Side-chain variation in a minibinder against a bacterial DUF3052 domain-containing protein

The target was a bacterial DUF3052 domain-containing protein: MALAAAGYSGTPLPAKLGLKDGMVAAFIALPPELDELADAVSFAGVDRLPGWSAISGSQKYDAVHAFTRQRAEIEDRLGDIETAIKRDGMVWVSWPKKASKVPTDVTEDIIRAEALKRDLVDVKVAAVNEIWSGLKLVIRKDRR

The starting design was a 64-residue minibinder: MVNFEAFIKEFDRGEIVDMLDELREGRYEAKLIREFIEKYGAQYVRELQRFLERKLRERRYYDD

Structure prediction before any mutation:
């Protein structure tokens, strides 16, 4: 099972990310080595989007998981992702971790700062695999 | 003298969380825990755990 025991935890990756049967999900720029994540549970619907500019819709998704190496994608499109999730939905933003040595200008602090400019707050951090870290964002309950 | 900061310098917080979870569950076979034990010794594992708990408390998440 290629997605089991991701990172240094015994928790299977789909469970670590909160993926559940029946969700409508989008995966943005999903890396090929993680393609099985989009089939990891019995989703009610899955959109595999090639890039951040392809996200659309309003209150459509239970979960969006977006991958990036560039802070500009977050700055430009996180608001569209926020619009696209249901009010109780979640966003995972993934970026290359330090140990991967993949060049990036994205950090956890930058993702948090961009989320807080909107109605999003960070609630969880995770190692997704040997390359990718993830930060879980949700809409603040006190914003109406 | 164990320099915990140097040991975790290149790890993201998600990796630190994973490591702490394994330590709390008594699962020491994880690669990074074995590397720590090989380099510094098993007698410092409880100190490592306390250090990681403190490190993660310094950056709290928002409530949803």
């Amino acid at each position: 099972m290629a997605l089991a025991a991701a990172g240094y935890s015994g928790t299977p990756l789909p469970a670590k990310l909160g993926l559940k049967d029946g969700m409508v999900a989008a995966f943005i720029a999903l890396p090929p080595e993680l393609d099985e994540l989009a089939d990891a549970v019995s989703f009610a619907g899955v959109d595999r989007l090639p890039g951040w500019s392809a996200i659309s819709g309003s209150q459509k998704y239970d979960a969006v998981h977006a991958f990036t190496r560039q802070r500009a994608e977050i700055e430009d499109r996180l608001g569209d992702i926020e619009t696209a999730i249901k009010r109780d939905g979640m966003v995972w933003v993934s970026w290359p971790k330090k140990a991967s040595k993949v060049p990036t200008d994205v950090t956890e602090d930058i993702i948090r700062a961009e989320a807080l400019k909107r109605d999003l707050v960070d609630v969880k951090v995770a190692a997704v695999n040997e390359i990718w870290s993830g930060l879980k964002l949700v809409i603040r309950k006190d914003r109406r | 003298m164990v320099n915990f900061e140097a040991f975790i310098k290149e790890f993201d917080r998600g990796e630190i969380v994973d490591m702490l979870d394994e330590l709390r569950e008594g699962r020491y076979e994880a690669k990074l825990i074995r590397e720590f034990i090989e380099k510094y010794g098993a007698q410092y594992v409880r100190e490592l755990q306390r250090f990681l708990e403190r490190k993660l408390r310094e950056r709290r998440y928002y409530d949803d």

No binder described here was made or assayed; all structures and binding effects are predictions.

(1) The first trial changed binder glutamate 15 to aspartate and aspartate 64 to glutamine. Glu15, in helix 2, had rested against target Tyr8 and formed a salt bridge with Lys97, while the terminal Asp64 lay on target Val123 and Val138. Compared with the start, the pair produced far tighter predicted binding and became the incumbent. Asp15 kept the same partners, Gln64 retained only Val138, and the backbone of binder Phe11 gained a hydrogen bond to target Lys98. The shorter acid may have drawn the binder closer, although neither mutation was isolated.

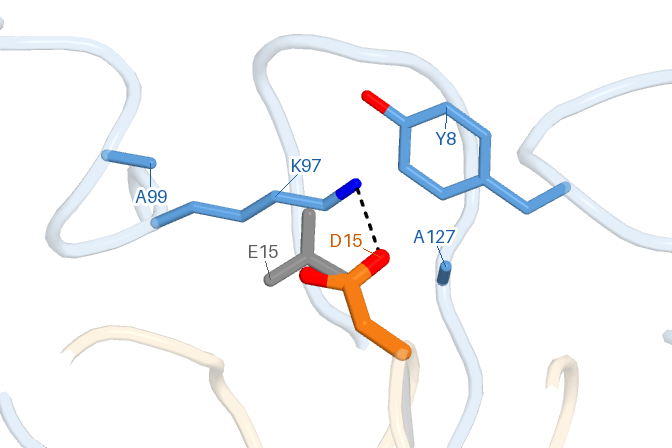
Glutamate 15 (gray) to aspartate (orange), with target Tyr8, Lys97, Ala99 and Ala127 in blue. Dashes in these pictures mark polar contacts in a single prediction; the description keeps to bonds found in a majority of the models.

(2) Binder alanine 30 and lysine 31 were both changed to tryptophan. Ala30 had grazed target Tyr8, and Lys31, in helix 3, had leaned on it. According to the prediction, the mutations made the binder far worse at holding the target. No reliable pose emerged, possibly because two bulky rings could not fit beside Tyr8.

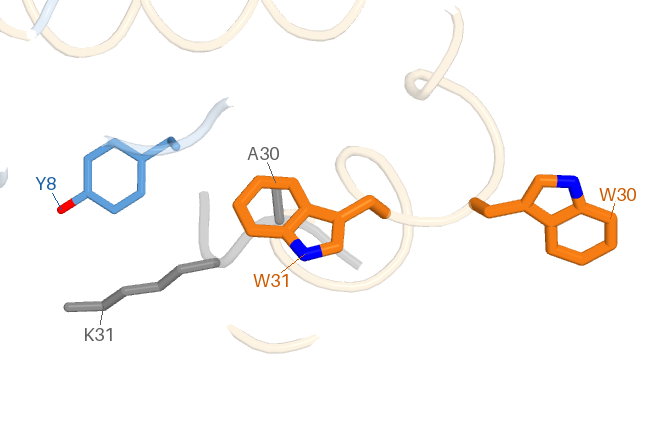
Alanine 30 and lysine 31 to tryptophan, overlaid on the earlier pose beside target Tyr8.

(3) Two binder loop mutations followed, phenylalanine 11 to serine and tyrosine 62 to leucine. Phe11 had bonded through its backbone to target Lys98, and Tyr62 had touched target Val121. The computed outcome was essentially flat, and the incumbent stayed. Ser11 kept the bond, which requires no particular side chain. Leu62 had no lasting contact and binder Lys31 left target Tyr8, suggesting that the lost packing mattered little here.

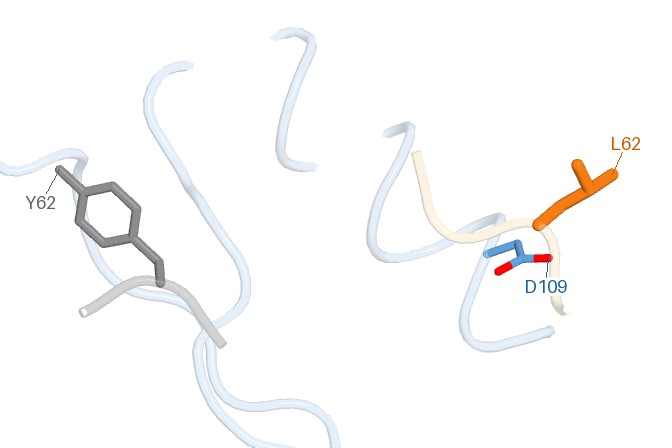
Tyrosine 62 to leucine near target Asp109, with the old binder overlaid on the new pose.

(4) Binder aspartate 15, which touched target Tyr8 and paired with Lys97, was changed to serine. In the computational screen, this was predicted to weaken binding greatly. The binder could no longer be placed with confidence, which suggested that a small neutral hydroxyl could not replace the carboxylate beside the target's lysine-rich stretch.

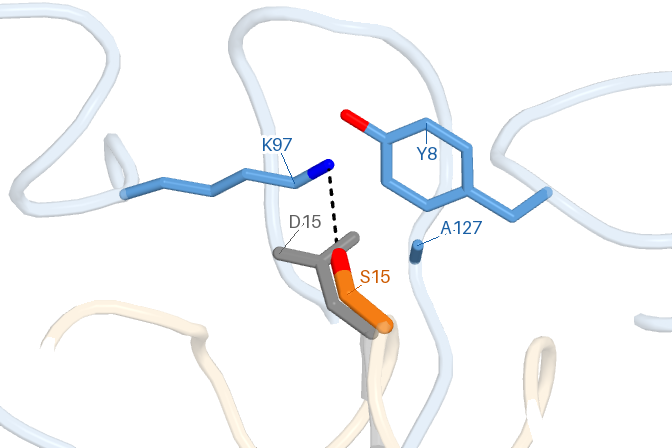
Aspartate 15 to serine, with target Tyr8, Lys97 and Ala127.

(5) Binder arginine 27, a loop residue that only brushed target Gly10, was changed to leucine. This produced roughly equivalent predicted binding and was not retained. Leu27 found no stable partner, and binder Asp15, Lys31 and Leu32 lost their packing against target Tyr8. Neither that packing nor the arginine appeared essential.

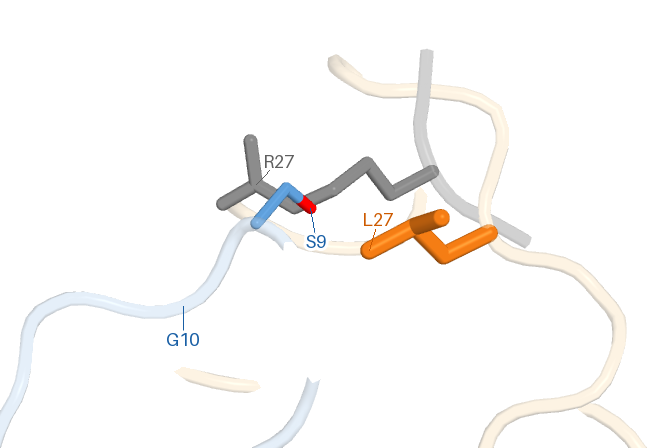
Arginine 27 to leucine, with target Ser9 and Gly10.

(6) In binder helix 2, glutamate 22 was changed to asparagine. Glu22 had lain against target Ser9 and hydrogen-bonded to the Gly10 backbone. The prediction made the binder better at holding the target, and this variant became the incumbent. Asn22 bonded instead to the backbone of target Tyr8, while binder Leu32 lost contact with that residue. A shorter amide, able both to donate and to accept hydrogen bonds, probably suited this loop better.

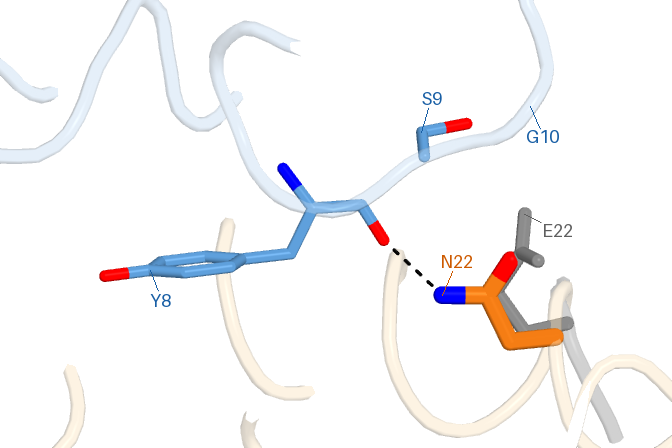
Glutamate 22 to asparagine, with target Tyr8, Ser9 and Gly10.

(7) This trial changed binder aspartate 15 to tryptophan and aspartate 63 to leucine. Asp15 had formed a salt bridge with target Lys97, whereas Asp63 scarcely reached target Val121. The computed outcome was strongly negative for binding, and no dependable pose was obtained. Replacing the well-engaged acid at position 15 with a large ring was the likelier cause, though the effects were not separated.

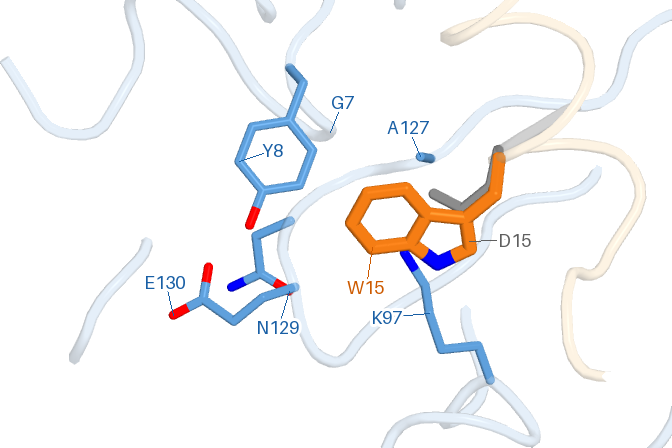
Aspartate 15 to tryptophan, with target residues including Tyr8, Lys97 and Ala127.

(8) Binder aspartate 12 was changed to glutamate. From the loop before helix 2, Asp12 had contacted target Lys97 and hydrogen-bonded to Ser133 and the Lys98 backbone. The mutation was predicted to weaken binding severely and left the pose uncertain. Since charge was conserved, the extra methylene probably carried the carboxylate out of register with its partners.

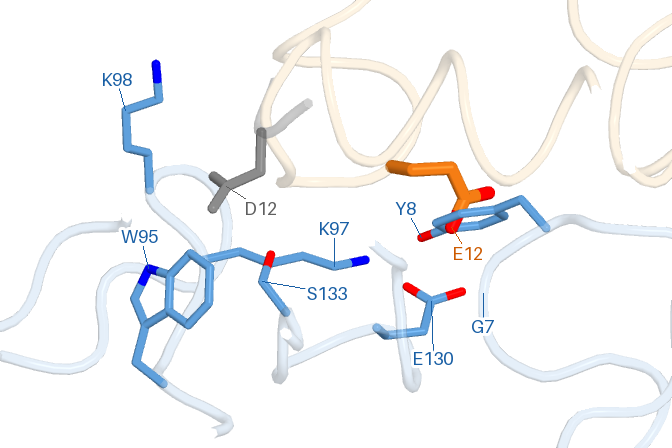
Aspartate 12 to glutamate, overlaid on the earlier pose near target Trp95, Lys97, Lys98 and Ser133.

(9) In binder helix 2, arginine 13 was changed to phenylalanine. Arg13 had paired with target Glu108 and rested on Val125, close to the like charge of Arg112. Relative to the incumbent, modelled binding was far looser. The pose shifted and Phe13 hardly met Glu108 or Val125, although binder Arg59 gained a salt bridge with target Asp122. A rigid nonpolar ring was presumably a poor neighbour for Glu108.

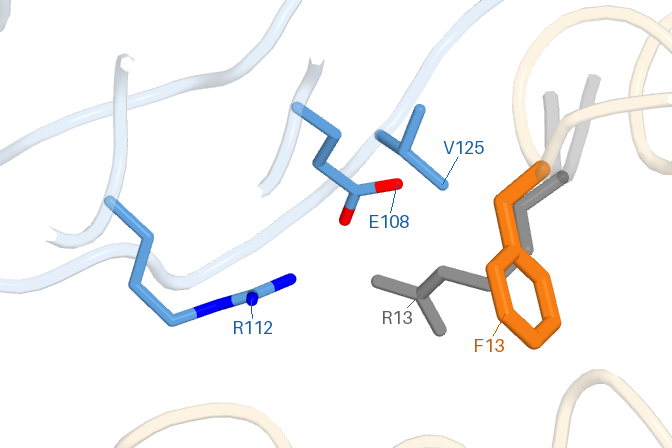
Arginine 13 to phenylalanine, with target Glu108, Arg112 and Val125.

(10) Binder aspartate 18, also in helix 2, was changed to asparagine. It had touched target Tyr8 and Ser9 and formed a salt bridge with Lys16. According to the prediction, the binder became worse at holding the target. In a shifted pose, Asn18 met target Lys97 and Ala127 and hydrogen-bonded to Glu130. The binder gained contacts with target Lys98 and Ala99, but its Asp12 lost the bond to Ser133 and its Asp15 the salt bridge to Lys97. As the two side chains are similar in size, the missing charge was the likely cause.

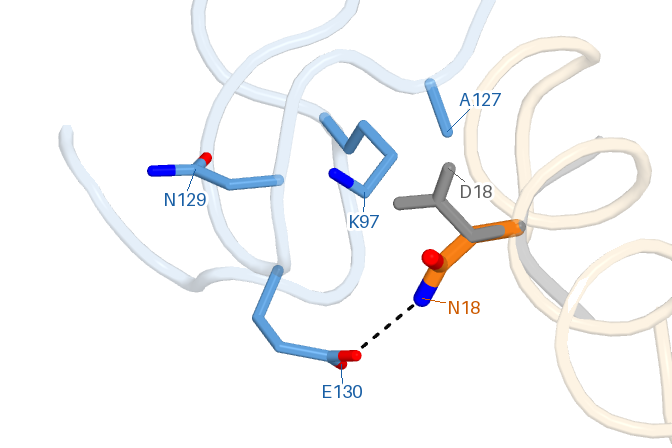
Aspartate 18 to asparagine near target Lys97, Ala127 and Glu130, with the old binder overlaid on the new pose.

(11) Binder arginine 27, still marginally touching target Gly10, was changed to proline. Against the incumbent, the computed outcome was negative for binding. Pro27 made no persistent contact, while binder Ala30 and Leu32 settled against target Tyr8. These contacts did not explain the decline; proline may have constrained the loop unfavourably.

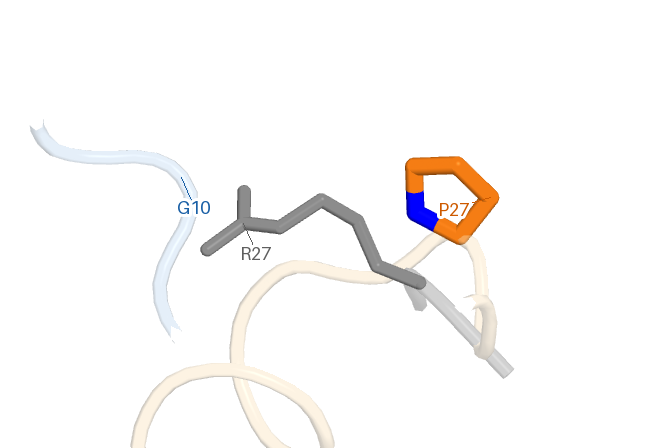
Arginine 27 to proline, with target Gly10.

(12) Binder glycine 14 was changed to serine and lysine 31 to glycine. Gly14 had skimmed target Val125, Ala126 and Ala127, and Lys31 by now had no regular partner. The pair was predicted to weaken binding, even though Ser14 packed against Ala126 and Ala127 and hydrogen-bonded to target Ser133. Gly31 remained unengaged. Serine may have crowded the target strand, or glycine may have destabilized helix 3.

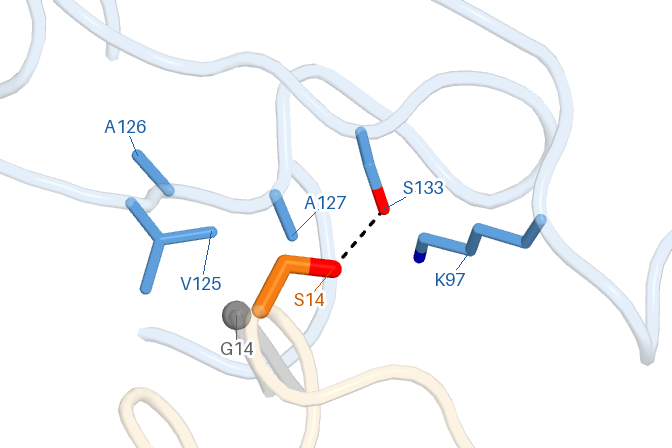
Glycine 14 to serine, with target Val125, Ala126, Ala127 and Ser133.

(13) This trial changed binder phenylalanine 11 to aspartate and aspartate 12 to glutamine. Phe11 had only grazed target Lys98, while Asp12 bonded to that residue's backbone and to Ser133. Predicted binding was far looser than the incumbent's, with no credible pose. An acid at position 11 apparently could not stand in for one at position 12.

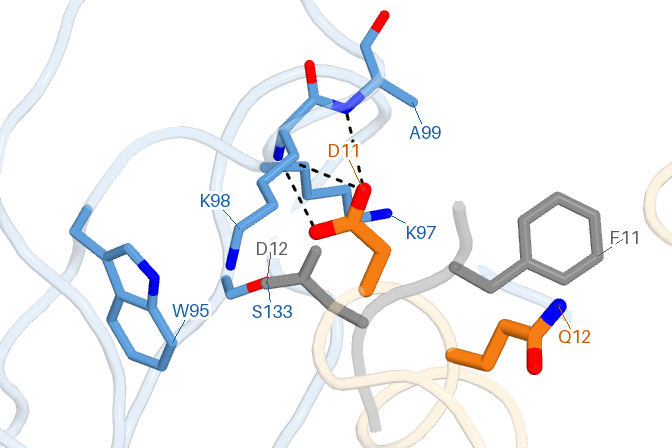
Phenylalanine 11 to aspartate and aspartate 12 to glutamine, with target Lys97, Lys98, Ala99 and Ser133.

(14) Binder aspartate 12 to glutamine was next combined with asparagine 22 to phenylalanine. Asp12 had hydrogen-bonded to target Lys98 and Ser133, and Asn22 to the target's Tyr8 backbone. The prediction left the binder far worse at holding the target, and its placement was unresolved. This agreed with a need for aspartate at position 12, although losing the amide at 22 may have contributed.

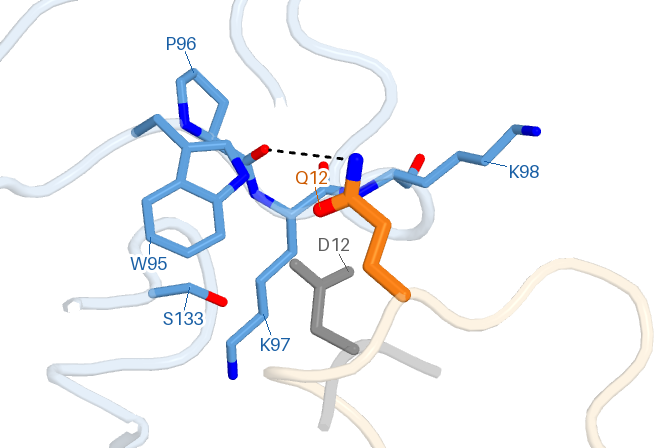
Aspartate 12 to glutamine, with target Trp95, Lys97, Lys98 and Ser133.

(15) Binder glutamate 10 was changed to leucine and aspartate 18 to tryptophan. Glu10 had lightly touched target Lys98, Ala99 and Lys101, while Asp18 engaged Tyr8, Ser9 and Lys16. The computed outcome was negative for binding. Leu10 stayed peripheral, and the pose shifted to put Trp18 against target Lys97, Ala127, Asn129 and Glu130. Gains and losses elsewhere resembled those of trial 10, again suggesting a role for the charge at position 18.

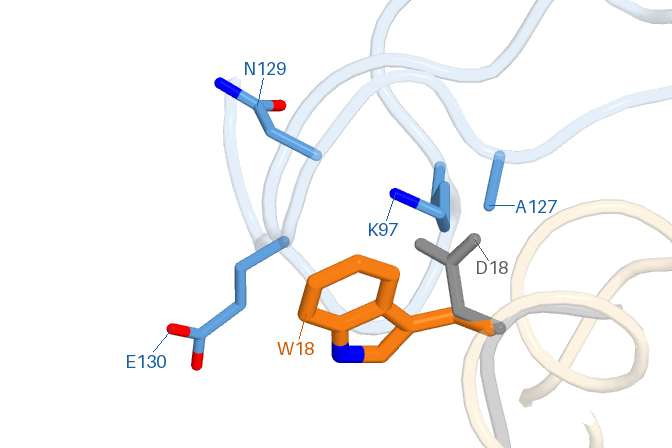
Aspartate 18 to tryptophan near target Lys97, Ala127, Asn129 and Glu130, with the old binder overlaid on the new pose.

(16) Binder arginine 13 was changed to serine and glutamine 64 to aspartate, its starting identity. Arg13 had contacted target Glu108 and Val125 near Arg112, and Gln64 no longer had a consistent partner. The pair was predicted to strengthen binding and became the incumbent. Ser13 hydrogen-bonded to Glu108 and kept Val125, while Asp64 lay on target Val123 and Val138 and formed salt bridges with Lys136 and Arg144. As the pose shifted, binder Asp12 exchanged target Ser133 for Trp95, and binder Asp18 left Tyr8 and took over the Lys97 salt bridge from Asp15. Reduced repulsion from Arg112, the terminal ion pairs, or both may have been responsible.

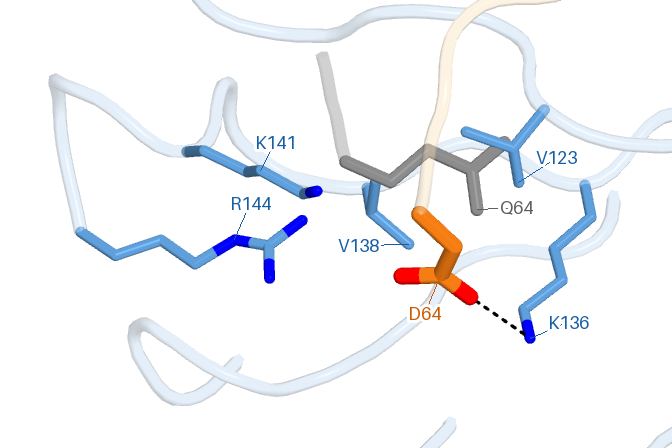
Glutamine 64 to aspartate near target Val123, Lys136, Val138 and Arg144, with the old binder overlaid on the new pose.

(17) Binder phenylalanine 11 was changed to tyrosine and arginine 27 to lysine. Phe11 had rested on target Ala99, and Arg27 had just reached target Tyr8. Modelled binding was about equivalent, so the incumbent stayed. Tyr11 kept Ala99, and Lys27 had no settled contact. Binder Asp15 gained packing on target Lys98, while hydrogen bonds from binder Asp12 to Lys98 and binder Arg60 to target Arg112 disappeared. Both mutations were conservative, which probably explained the tolerance.

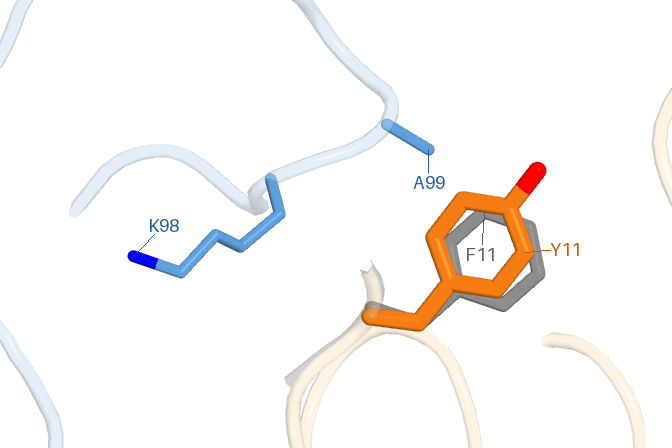
Phenylalanine 11 to tyrosine, with target Lys98 and Ala99.

(18) Binder aspartate 15 was changed to valine and aspartate 18 to asparagine. Asp15 had hydrogen-bonded to the backbone of target Lys98 and Ala99, while Asp18 paired with Lys97 and touched Ala127. According to the prediction, the binder became far worse at holding the target. No trustworthy pose remained, plausibly because both charges facing the lysines were gone and a valine side chain cannot form hydrogen bonds.

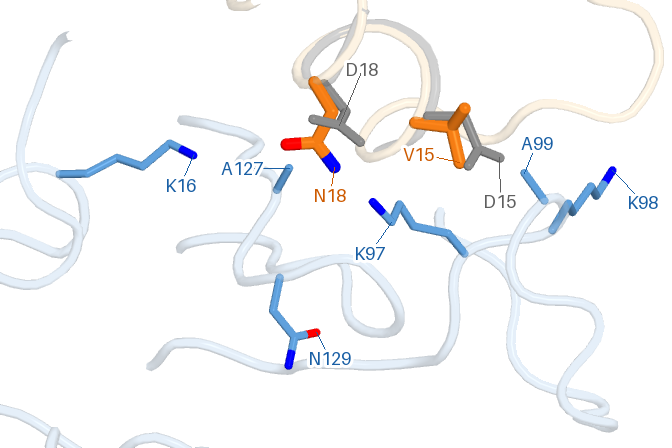
Aspartate 15 to valine and aspartate 18 to asparagine, overlaid on the earlier pose near target Lys97, Lys98, Ala99 and Ala127.

The best design was that of trial 16, which had a confidently modelled interface and far better predicted binding than the start. Its net mutations were arginine 13 to serine, glutamate 15 to aspartate and glutamate 22 to asparagine.

Its sequence was: MVNFEAFIKEFDSGDIVDMLDNLREGRYEAKLIREFIEKYGAQYVRELQRFLERKLRERRYYDD

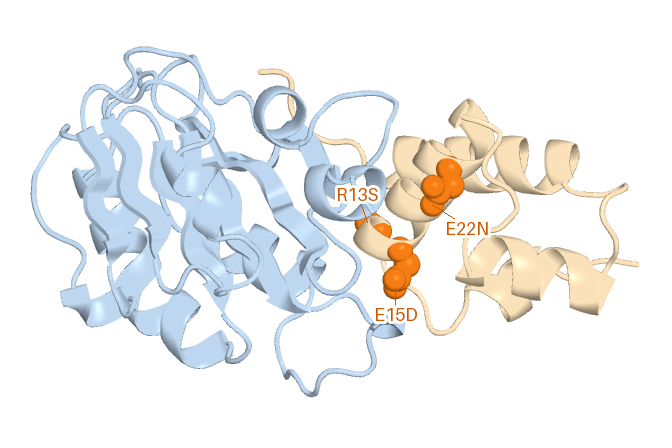
The final complex, with the target pale blue, the binder pale orange and side chains that differ from the start as orange spheres.

The predictions favoured aspartates at binder positions 12, 15 and 18, facing the target segment from Trp95 to Ala99. Length appeared to matter as well as charge, most clearly at position 12. They also favoured asparagine at 22 and, as a pair, a small polar residue at 13 beside target Glu108 and an acid at 64 beside target Lys136 and Arg144. In the final model, binder Val17, Tyr61 and Tyr62 covered the largely nonpolar target strand from Val121 to Ala127, binder Asp21 paired with target Lys16, and binder Arg59 paired with target Glu108 and Asp109, though none of these positions was varied alone. Binder positions 11 and 27 tolerated some substitution. The predictions disfavoured neutralizing the central aspartates, phenylalanine at 13, proline at 27, paired tryptophans at 30 and 31, and serine at 14 combined with glycine at 31.